# Reading a minibinder's interface with a MarR family regulator

A histidine sits among three arginines on one helix of the target, a DNA-binding MarR family transcriptional regulator from Kutzneria. An 80-residue minibinder is modelled against this helix and the nearby loops and helices. Every structure and outcome here is a computational prediction, and none comes from an assay.

Target sequence: MTAERQGSDQQQSLQLLISLHRLLRTVRQAAPAGLYPTQLIVLSQLLQCGPMRVGELAAQVPCSQPTATTMVTHLEAMGLVAREPDPSDGRAIQVTLTEQGRETIISVAHGEAEIIAKRLAELTPEEAAQVLAVVPLLDRLSGQRVDQNATK

Starting binder: PKEQALDLIQDQLKQVKGFYGEKSEFYKRAKKVVKAMEEGEPLDKIIELKEELEEALKDEPSAESSEILSLINIWIAAAQ

Backbone model:
Amino acid sequence: MTAERQGSDQQQSLQLLISLHRLLRTVRQAAPAGLYPTQLIVLSQLLQCGPMRVGELAAQVPCSQPTATTMVTHLEAMGLVAREPDPSDGRAIQVTLTEQGRETIISVAHGEAEIIAKRLAELTPEEAAQVLAVVPLLDRLSGQRVDQNATK
Amino acid sequence: PKEQALDLIQDQLKQVKGFYGEKSEFYKRAKKVVKAMEEGEPLDKIIELKEELEEALKDEPSAESSEILSLINIWIAAAQ
Repeated sequence: MTAERQGSDQQQSLQLLISLHRLLRTVRQAAPAGLYPTQLIVLSQLLQCGPMRVGELAAQVPCSQPTATTMVTHLEAMGLVAREPDPSDGRAIQVTLTEQGRETIISVAHGEAEIIAKRLAELTPEEAAQVLAVVPLLDRLSGQRVDQNATK
Repeated sequence: PKEQALDLIQDQLKQVKGFYGEKSEFYKRAKKVVKAMEEGEPLDKIIELKEELEEALKDEPSAESSEILSLINIWIAAAQ
């Protein structure tokens, strides 16, 4: 009984992981062709944190500095970022988000949220409430500090 | 779950190809893992190929590589 229950719990855990990956695959459709998840992370970091040097981007993503340099070159060619002198140190170059880059990453975030909202709308109100109620539990599973009054 | 994981891995291989490029060592190794899974190679062989894939990553992690490695681990766990 206990060994069979532990095997069943592991199977359920694998199914949960697969379901989460499938859901996240669905929202990937919001991204334009030619923008890959790591490049979207770069744009998001620039939106959230402002201009930063390539080495800082590499640490934040994370990725290697050569990979970050290649990505920045590609994003610059698309008009989404620009290399500019760092005003605090004129010898240094920092990467900044262009107006088009800002519009692009905001549009992706809106599109991801819209995809989720449409999928929730396909559920009954009770089912949608159940999905949304697990958000704090998912935060706890990820190691985030959440409300200690929450129960499983 | 093994079949569902493979479907996700096959889709993620397209992202790996786009991000790293068709000629990259990481993509070529990831393709070998996927082909071995599709052909029903023994689990020990799949694990060996996955370890070689991790070696090809070296110090160039990305969201794309982390995702496919995670999915490969899920497949391996489901196969046990």

Each variant is compared with the parent, the best design up to that point. Mutations are always in the binder.

## 1. Leu8Asp and Leu71Phe

Problem: State whether Leu8Asp with Leu71Phe is predicted to be favourable or unfavourable for binding.

Solution: Strongly unfavourable, so the parent stays. Leu8, in the binder's first helix, lies against the target's Ile18, His21, Arg22 and Arg25. Aspartate forms salt bridges with both arginines but leaves Ile18 and His21, while the binder's Phe71 keeps leucine's contact with His21. Charge pairing seems a poor substitute for nonpolar packing here, though either mutation could be responsible.

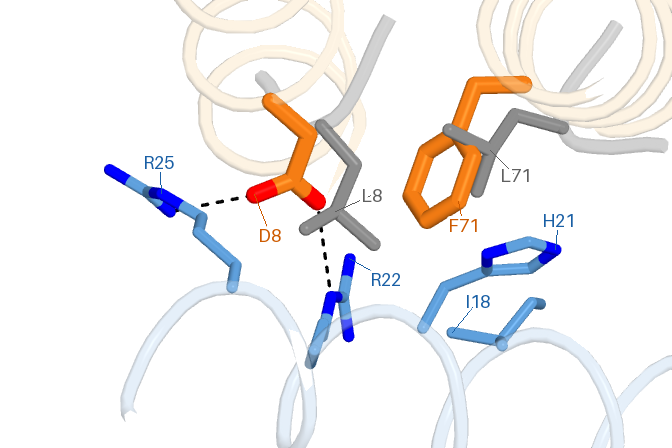
Leu8Asp and Leu71Phe beside the target's Ile18, His21, Arg22 and Arg25, with old side chains gray, new ones orange and target residues blue. Each close-up shows one of several predicted models, with close polar atoms joined by dashes; a bond that most other predictions lack is treated as absent in the text.

## 2. Phe19Met and Glu60Val

Problem: Can you tell whether predicted binding gets worse or better with Phe19Met and Glu60Val?

Solution: Worse, most likely, and both are dropped. The ring of the binder's Phe19 meets the target's Tyr36, Thr38, Thr67 and Met71, whereas the slimmer methionine reaches only Met71. In the binder's loop, Val60 gives up a contact with target Ser64. Both losses may contribute.

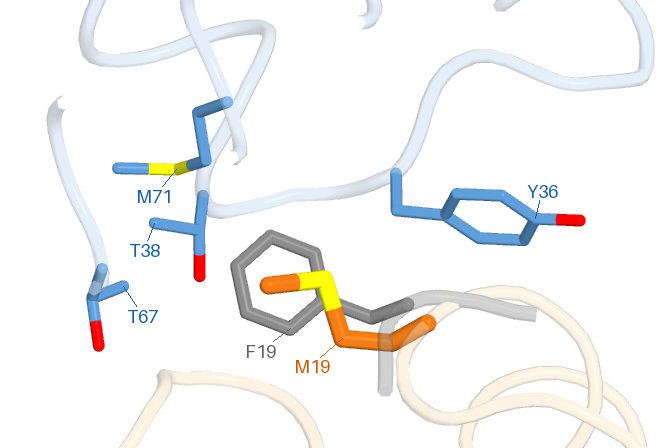
Phe19Met with the target's Tyr36, Thr38, Thr67 and Met71.

## 3. Leu8Lys and Ala63Lys

Problem: Indicate whether Leu8Lys with Ala63Lys raises, lowers or preserves predicted binding.

Solution: It lowers it sharply, and the parent stands. The variant cannot be placed reliably on the target, so its contacts are unknown. Lys8 would bring positive charge toward the target's Arg22 and Arg25, and Lys63 might crowd the target's Pro37 and Thr38, where alanine fits.

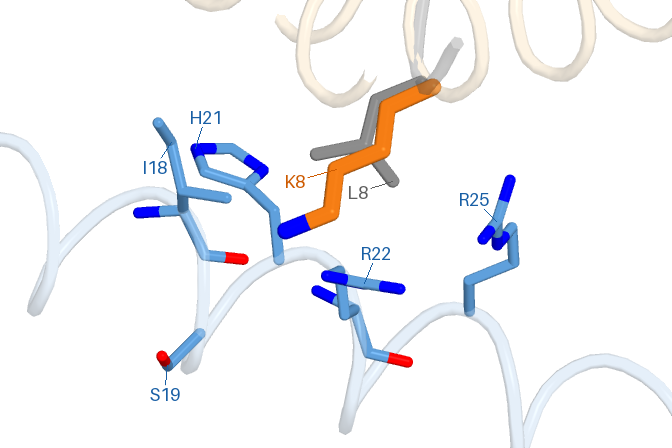
Leu8Lys, laid onto the parent's pose, near the target's Ile18, His21, Arg22 and Arg25.

## 4. Pro1Met and Ser66Asn

Problem: Is Pro1Met with Ser66Asn expected to be favourable or unfavourable for binding?

Solution: Favourable, and this variant becomes the parent. At the binder's N-terminus, proline only grazes the target, but the longer, flexible methionine settles against target Gln11, Leu14, Gln15 and Ile18. Asn66, in the binder's fourth helix, brushes target Pro62, where serine has no lasting contact. The added packing is a plausible cause, although the mutations are not separated.

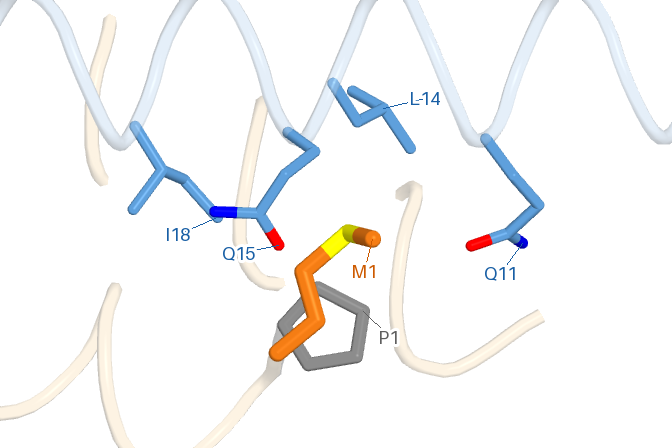
Pro1Met with the target's Gln11, Leu14, Gln15 and Ile18.

## 5. Gln15Glu and Pro61Glu

Problem: Does predicted binding get worse or better with Gln15Glu and Pro61Glu?

Solution: Better, most likely, and both are carried into the new parent. The binder's Glu15 turns a simple contact with target Arg28 into a salt bridge and adds target Pro37, though the binder's Asp7 and Asp11 lose their salt bridges.

Unlike proline, the binder's Glu61 has a backbone NH to donate. It forms a backbone-to-backbone hydrogen bond with target Ser64, another backbone hydrogen bond to target Thr67, and a contact with target Cys63. This closer pairing of loops may explain the gain, but neither mutation is tested alone.

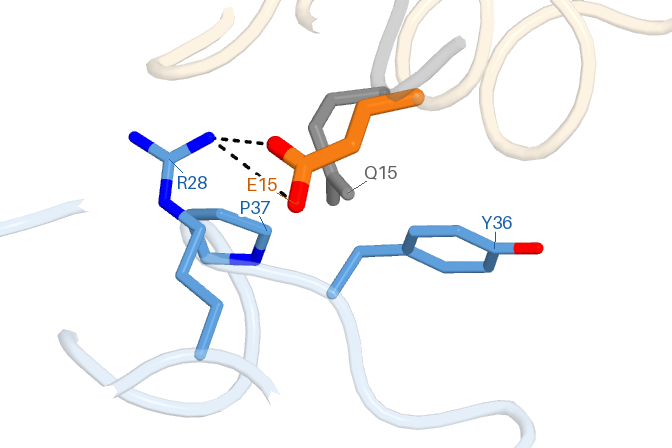
Gln15Glu with the target's Arg28, Tyr36 and Pro37.

## 6. Phe19Tyr and Glu64Asp

Problem: Indicate whether Phe19Tyr with Glu64Asp raises, lowers or preserves modelled binding.

Solution: It lowers it greatly, so neither is kept. The binder's Tyr19 retains the target's Tyr36 and Met71 but loses Thr38 and Thr67, perhaps because its hydroxyl does not fit. The shorter Asp64 makes less of glutamate's hydrogen bonding to target Thr38. The backbone pairing between binder Glu61 and target Ser64 also disappears.

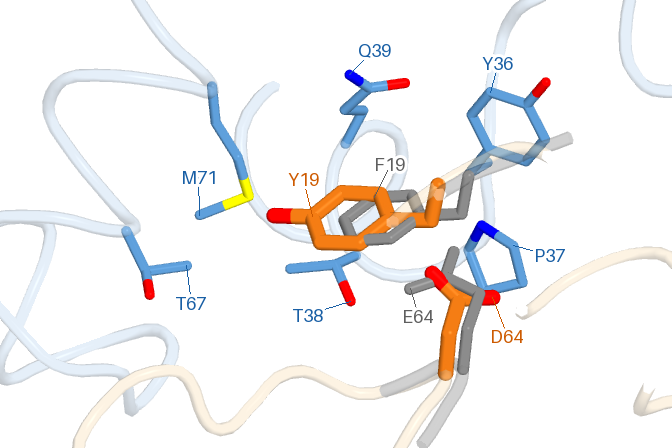
Phe19Tyr and Glu64Asp near the target's Tyr36, Pro37, Thr38, Thr67 and Met71.

## 7. Asp59Glu and Ala63Val

Problem: State whether Asp59Glu with Ala63Val is predicted to be favourable or unfavourable for binding.

Solution: Neither; it looks neutral, and the parent stays. The binder's Val63 keeps alanine's contacts with target Pro37 and Thr38 and adds Ile41, suggesting room for a little more bulk. The binder's Glu59 leaves target Pro66 but holds its backbone hydrogen bond to target Ser64.

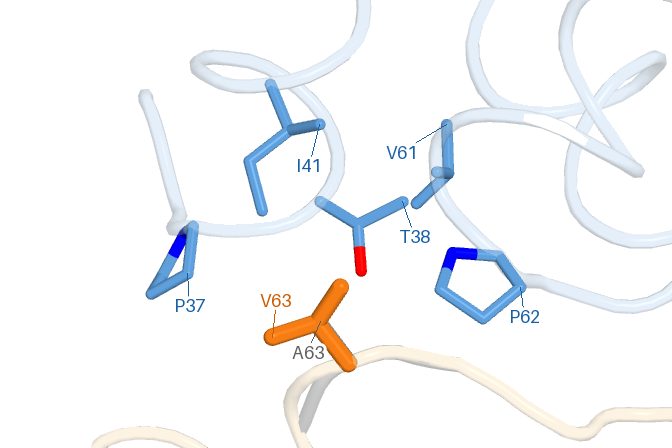
Ala63Val with the target's Pro37, Thr38 and Ile41.

## 8. Gly18Asp and Glu64Asp

Problem: Can you tell whether predicted binding gets worse or better with Gly18Asp and Glu64Asp?

Solution: Most likely neither, so the parent remains. The binder's Asp18, like glycine, merely skims target Tyr36. Its Asp64 stays against target Pro37 without hydrogen bonding to Thr38. Since Glu64Asp is tolerated here, Phe19Tyr is the likelier cause of the drop in variant 6.

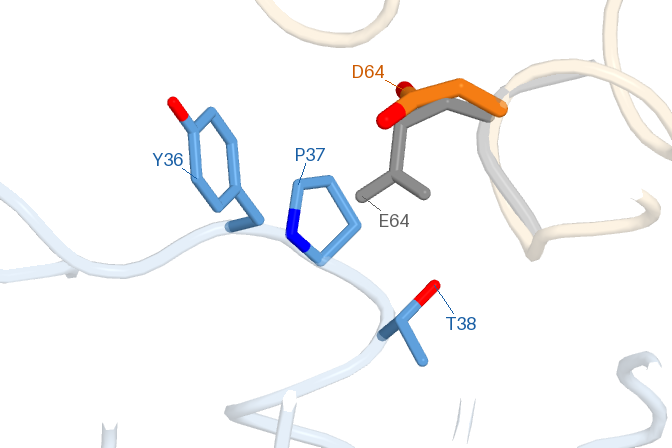
Glu64Asp with the target's Tyr36, Pro37 and Thr38.

## 9. Ala63Gln and Glu67Trp

Problem: Does Ala63Gln with Glu67Trp raise, lower or preserve expected binding?

Solution: It lowers it, and both are discarded. The binder's Gln63 leaves target Pro37 and extends to Ile41, Val61 and Pro62. Its Trp67 rests against target Arg28 and Pro37, giving up glutamate's hydrogen bond to His21 and salt bridges to Arg25 and Arg28. Either larger side chain may disturb the fit of the fourth helix.

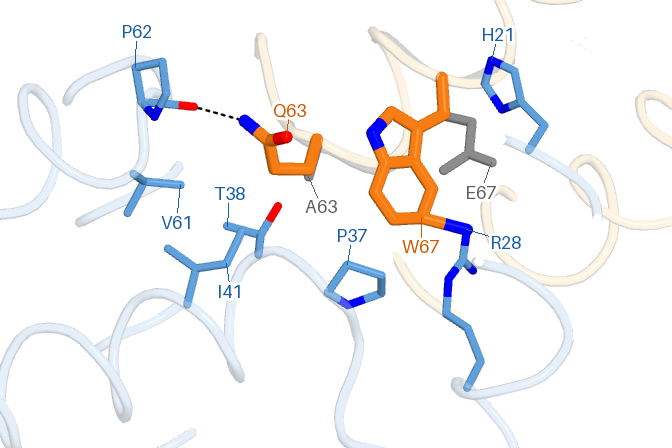
Ala63Gln and Glu67Trp among the target's His21, Arg28, Pro37, Thr38 and Ile41.

## 10. Asp11Trp and Gly18Leu

Problem: Is Asp11Trp with Gly18Leu predicted to be favourable or unfavourable for binding?

Solution: Neither, and the parent is unchanged. The binder's Trp11 lies along target Arg25, as aspartate does, and also reaches Gln29. Its Leu18 still hardly meets target Tyr36. Both positions seem to have space for bulk without profiting from it.

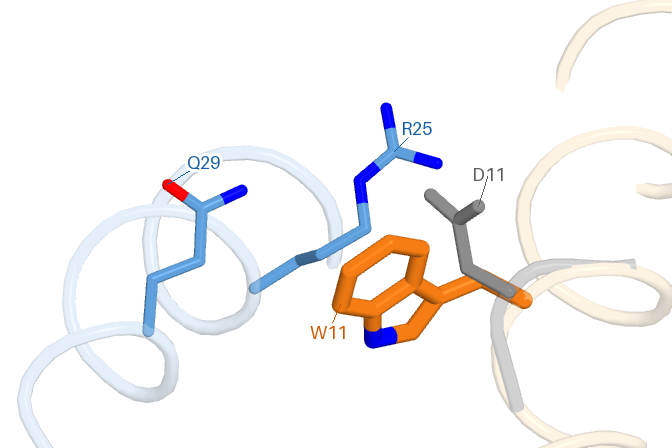
Asp11Trp with the target's Arg25 and Gln29.

## 11. Gln12Glu and Glu15Asp

Problem: Does modelled binding get worse or better with Gln12Glu and Glu15Asp?

Solution: Most likely neither, so the parent stands. The binder's Glu12 converts hydrogen bonds with target Arg25 and Arg28 into salt bridges. Its Asp15 keeps the bridge to Arg28 and adds target Tyr36. Extra charge pairing may earn little because charged groups must shed water to meet.

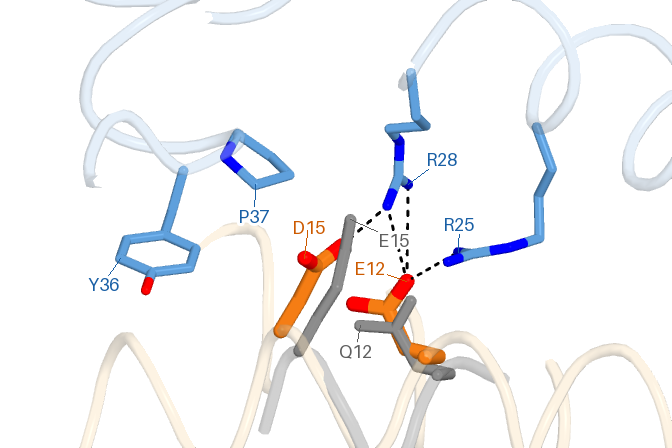
Gln12Glu and Glu15Asp with the target's Arg25, Arg28, Tyr36 and Pro37.

## 12. Glu15Leu and Glu67Asp

Problem: Indicate whether Glu15Leu with Glu67Asp raises, lowers or preserves predicted binding.

Solution: It preserves it, and the parent stays. The binder's Leu15 trades a salt bridge for packing against target Arg28, Tyr36 and Pro37. Its shorter Asp67 makes no lasting contact, while its Asp7 regains a bridge to target Arg25. Neither glutamate appears essential, which hints that Pro61Glu matters more in variant 5.

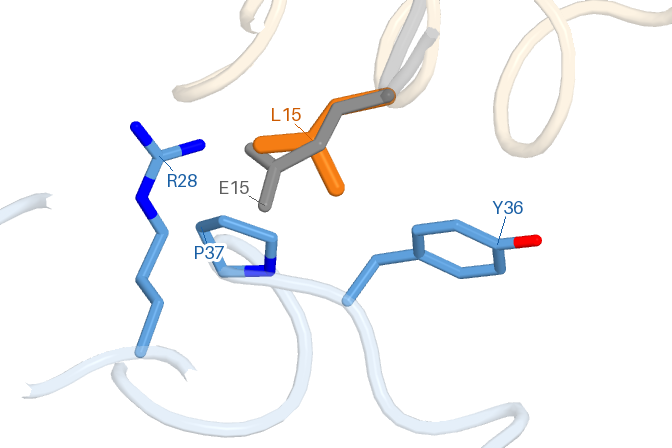
Glu15Leu with the target's Arg28, Tyr36 and Pro37.

## 13. Leu8His and Glu15Phe

Problem: State whether Leu8His with Glu15Phe is expected to be favourable or unfavourable for binding.

Solution: Strongly unfavourable, so neither is kept. The binder's His8 hydrogen bonds to target Arg25 but loses Ile18 and His21, much as aspartate does. Its Phe15 keeps target Pro37 and leaves Arg28. Position 15 accepts several side chains, so suspicion falls on losing Leu8, though the phenylalanine may share the blame.

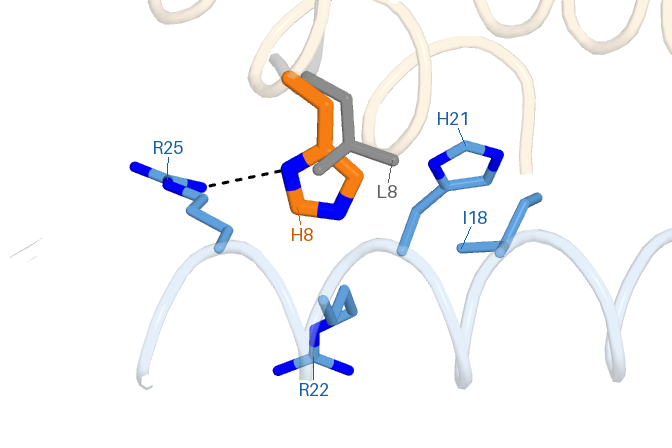
Leu8His with the target's Ile18, His21, Arg22 and Arg25.

## 14. Gln4Ser and Glu67Val

Problem: Can you tell whether predicted binding gets worse or better with Gln4Ser and Glu67Val?

Solution: Most likely neither, and the parent remains. The binder's small Ser4 draws back from target Ile18, and its Val67 only brushes target His21, with no salt bridges. The binder's Asp11 picks up a bridge to target Arg25, which may compensate. The drop in variant 9 now looks more like a matter of bulk than of lost charge.

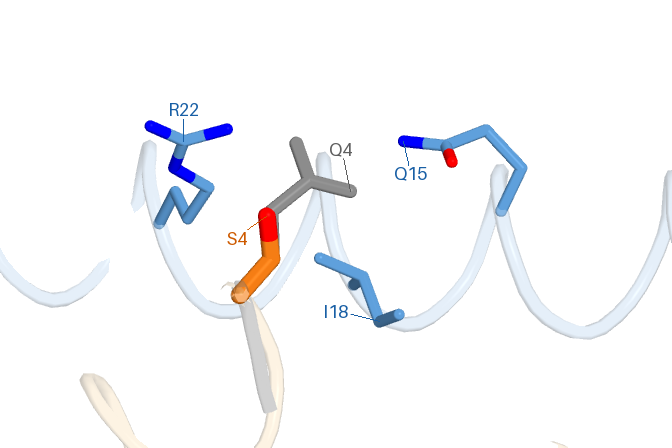
Gln4Ser with the target's Gln15, Ile18 and Arg22.

## 15. Ser62Trp and Glu64Trp

Problem: Does Ser62Trp with Glu64Trp raise, lower or preserve computed binding?

Solution: It lowers it steeply, and both are dropped. Neither ring finds a snug place: the binder's Trp62 grazes target Thr67, and its Trp64 skims target Tyr36, Pro37 and Thr38. The binder's Asp59 and Glu60 lose their backbone hydrogen bonds, and its Phe19 leaves target Thr38. The added bulk probably unsettles this part of the interface.

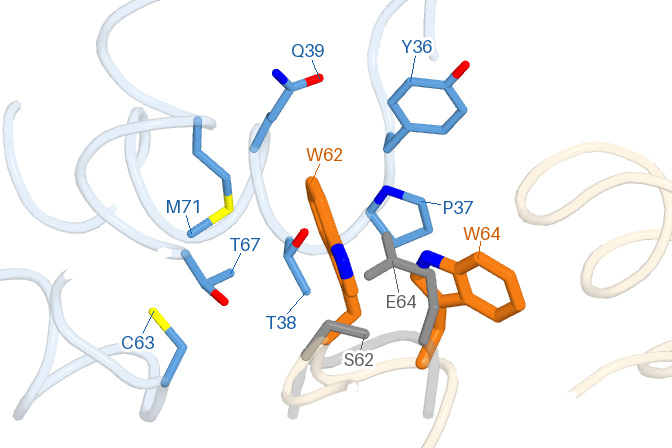
Ser62Trp and Glu64Trp near the target's Tyr36, Pro37, Thr38 and Thr67.

## 16. Glu60Gln and Ala78Gly

Problem: Is Glu60Gln with Ala78Gly predicted to be favourable or unfavourable for binding?

Solution: Neither; it looks neutral, so the parent stays. The binder's Gln60 keeps the backbone hydrogen bond to target Thr67, which should not need a charged side chain. Near the binder's C-terminus, alanine and glycine alike scarcely reach target Leu14.

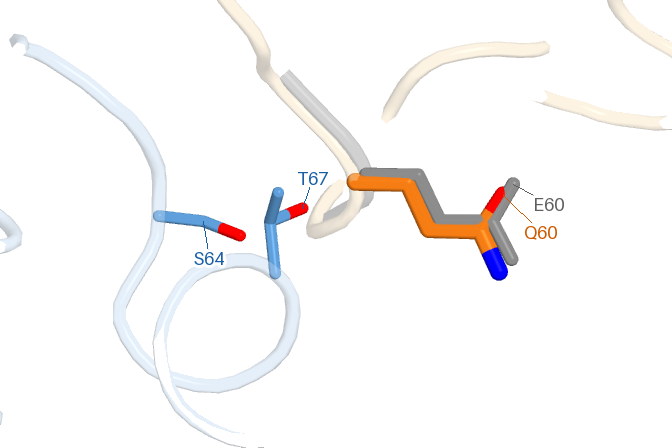
Glu60Gln with the target's Ser64 and Thr67.

## 17. Glu64Ser and Ser70Gln

Problem: Does expected binding get worse or better with Glu64Ser and Ser70Gln?

Solution: Most likely neither, and the parent stands. The binder's Ser64 gives up glutamate's hydrogen bonds to target Thr38, and its Gln70, like serine, just brushes target His21. As with aspartate, shortening position 64 seems tolerable, so those hydrogen bonds appear dispensable.

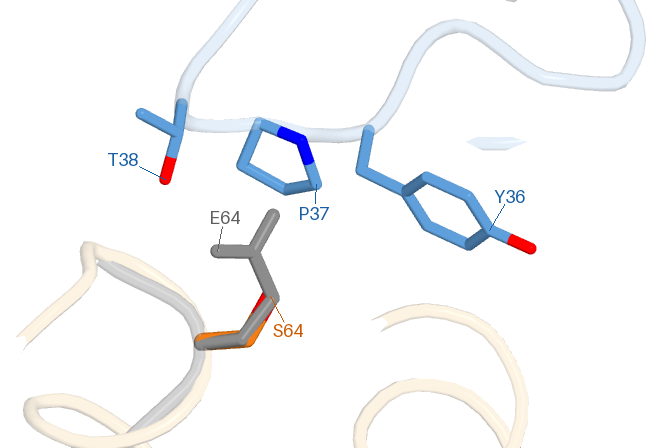
Glu64Ser with the target's Tyr36, Pro37 and Thr38.

## What this target wants from a binder

The best design is variant 5, which carries Pro1Met, Gln15Glu, Pro61Glu and Ser66Asn. It is predicted to bind better than the starting design, with a confidently modelled interface.

Final binder: MKEQALDLIQDQLKEVKGFYGEKSEFYKRAKKVVKAMEEGEPLDKIIELKEELEEALKDEESAESNEILSLINIWIAAAQ

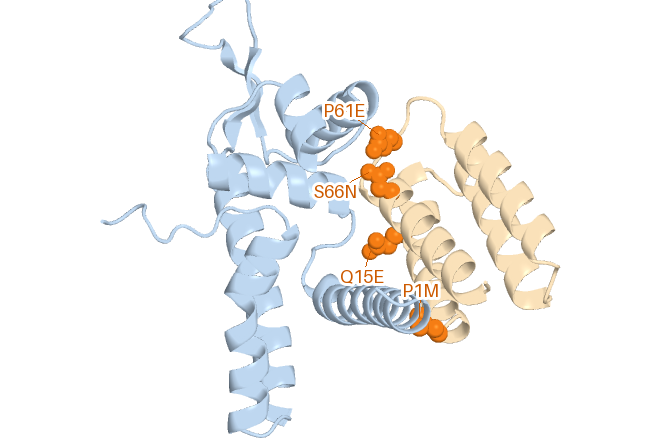
The final complex, with the target pale blue, the binder pale orange and side chains that differ from the start shown as orange spheres.

Because mutations come in pairs, preferences at single positions are inferences. The predictions favour two nonpolar anchors on the binder's first helix: leucine at 8, spanning target Ile18, His21, Arg22 and Arg25, and phenylalanine at 19, against target Tyr36, Thr38, Thr67 and Met71. Every variant replacing either fares worse.

They also favour methionine at binder position 1, beside target Leu14 and Ile18, and a loop at 59 to 61 whose backbone can bond to target Ser64 and Thr67, with glutamate rather than proline at 61. Alanine or valine suits binder position 63. Acidic side chains at binder positions 12, 15 and 67 complement the target's arginines, but no single salt bridge seems required.

The predictions argue against charged or polar replacements for the binder's Leu8, methionine or tyrosine at 19, long side chains at 63, and tryptophans around 62, 64 and 67.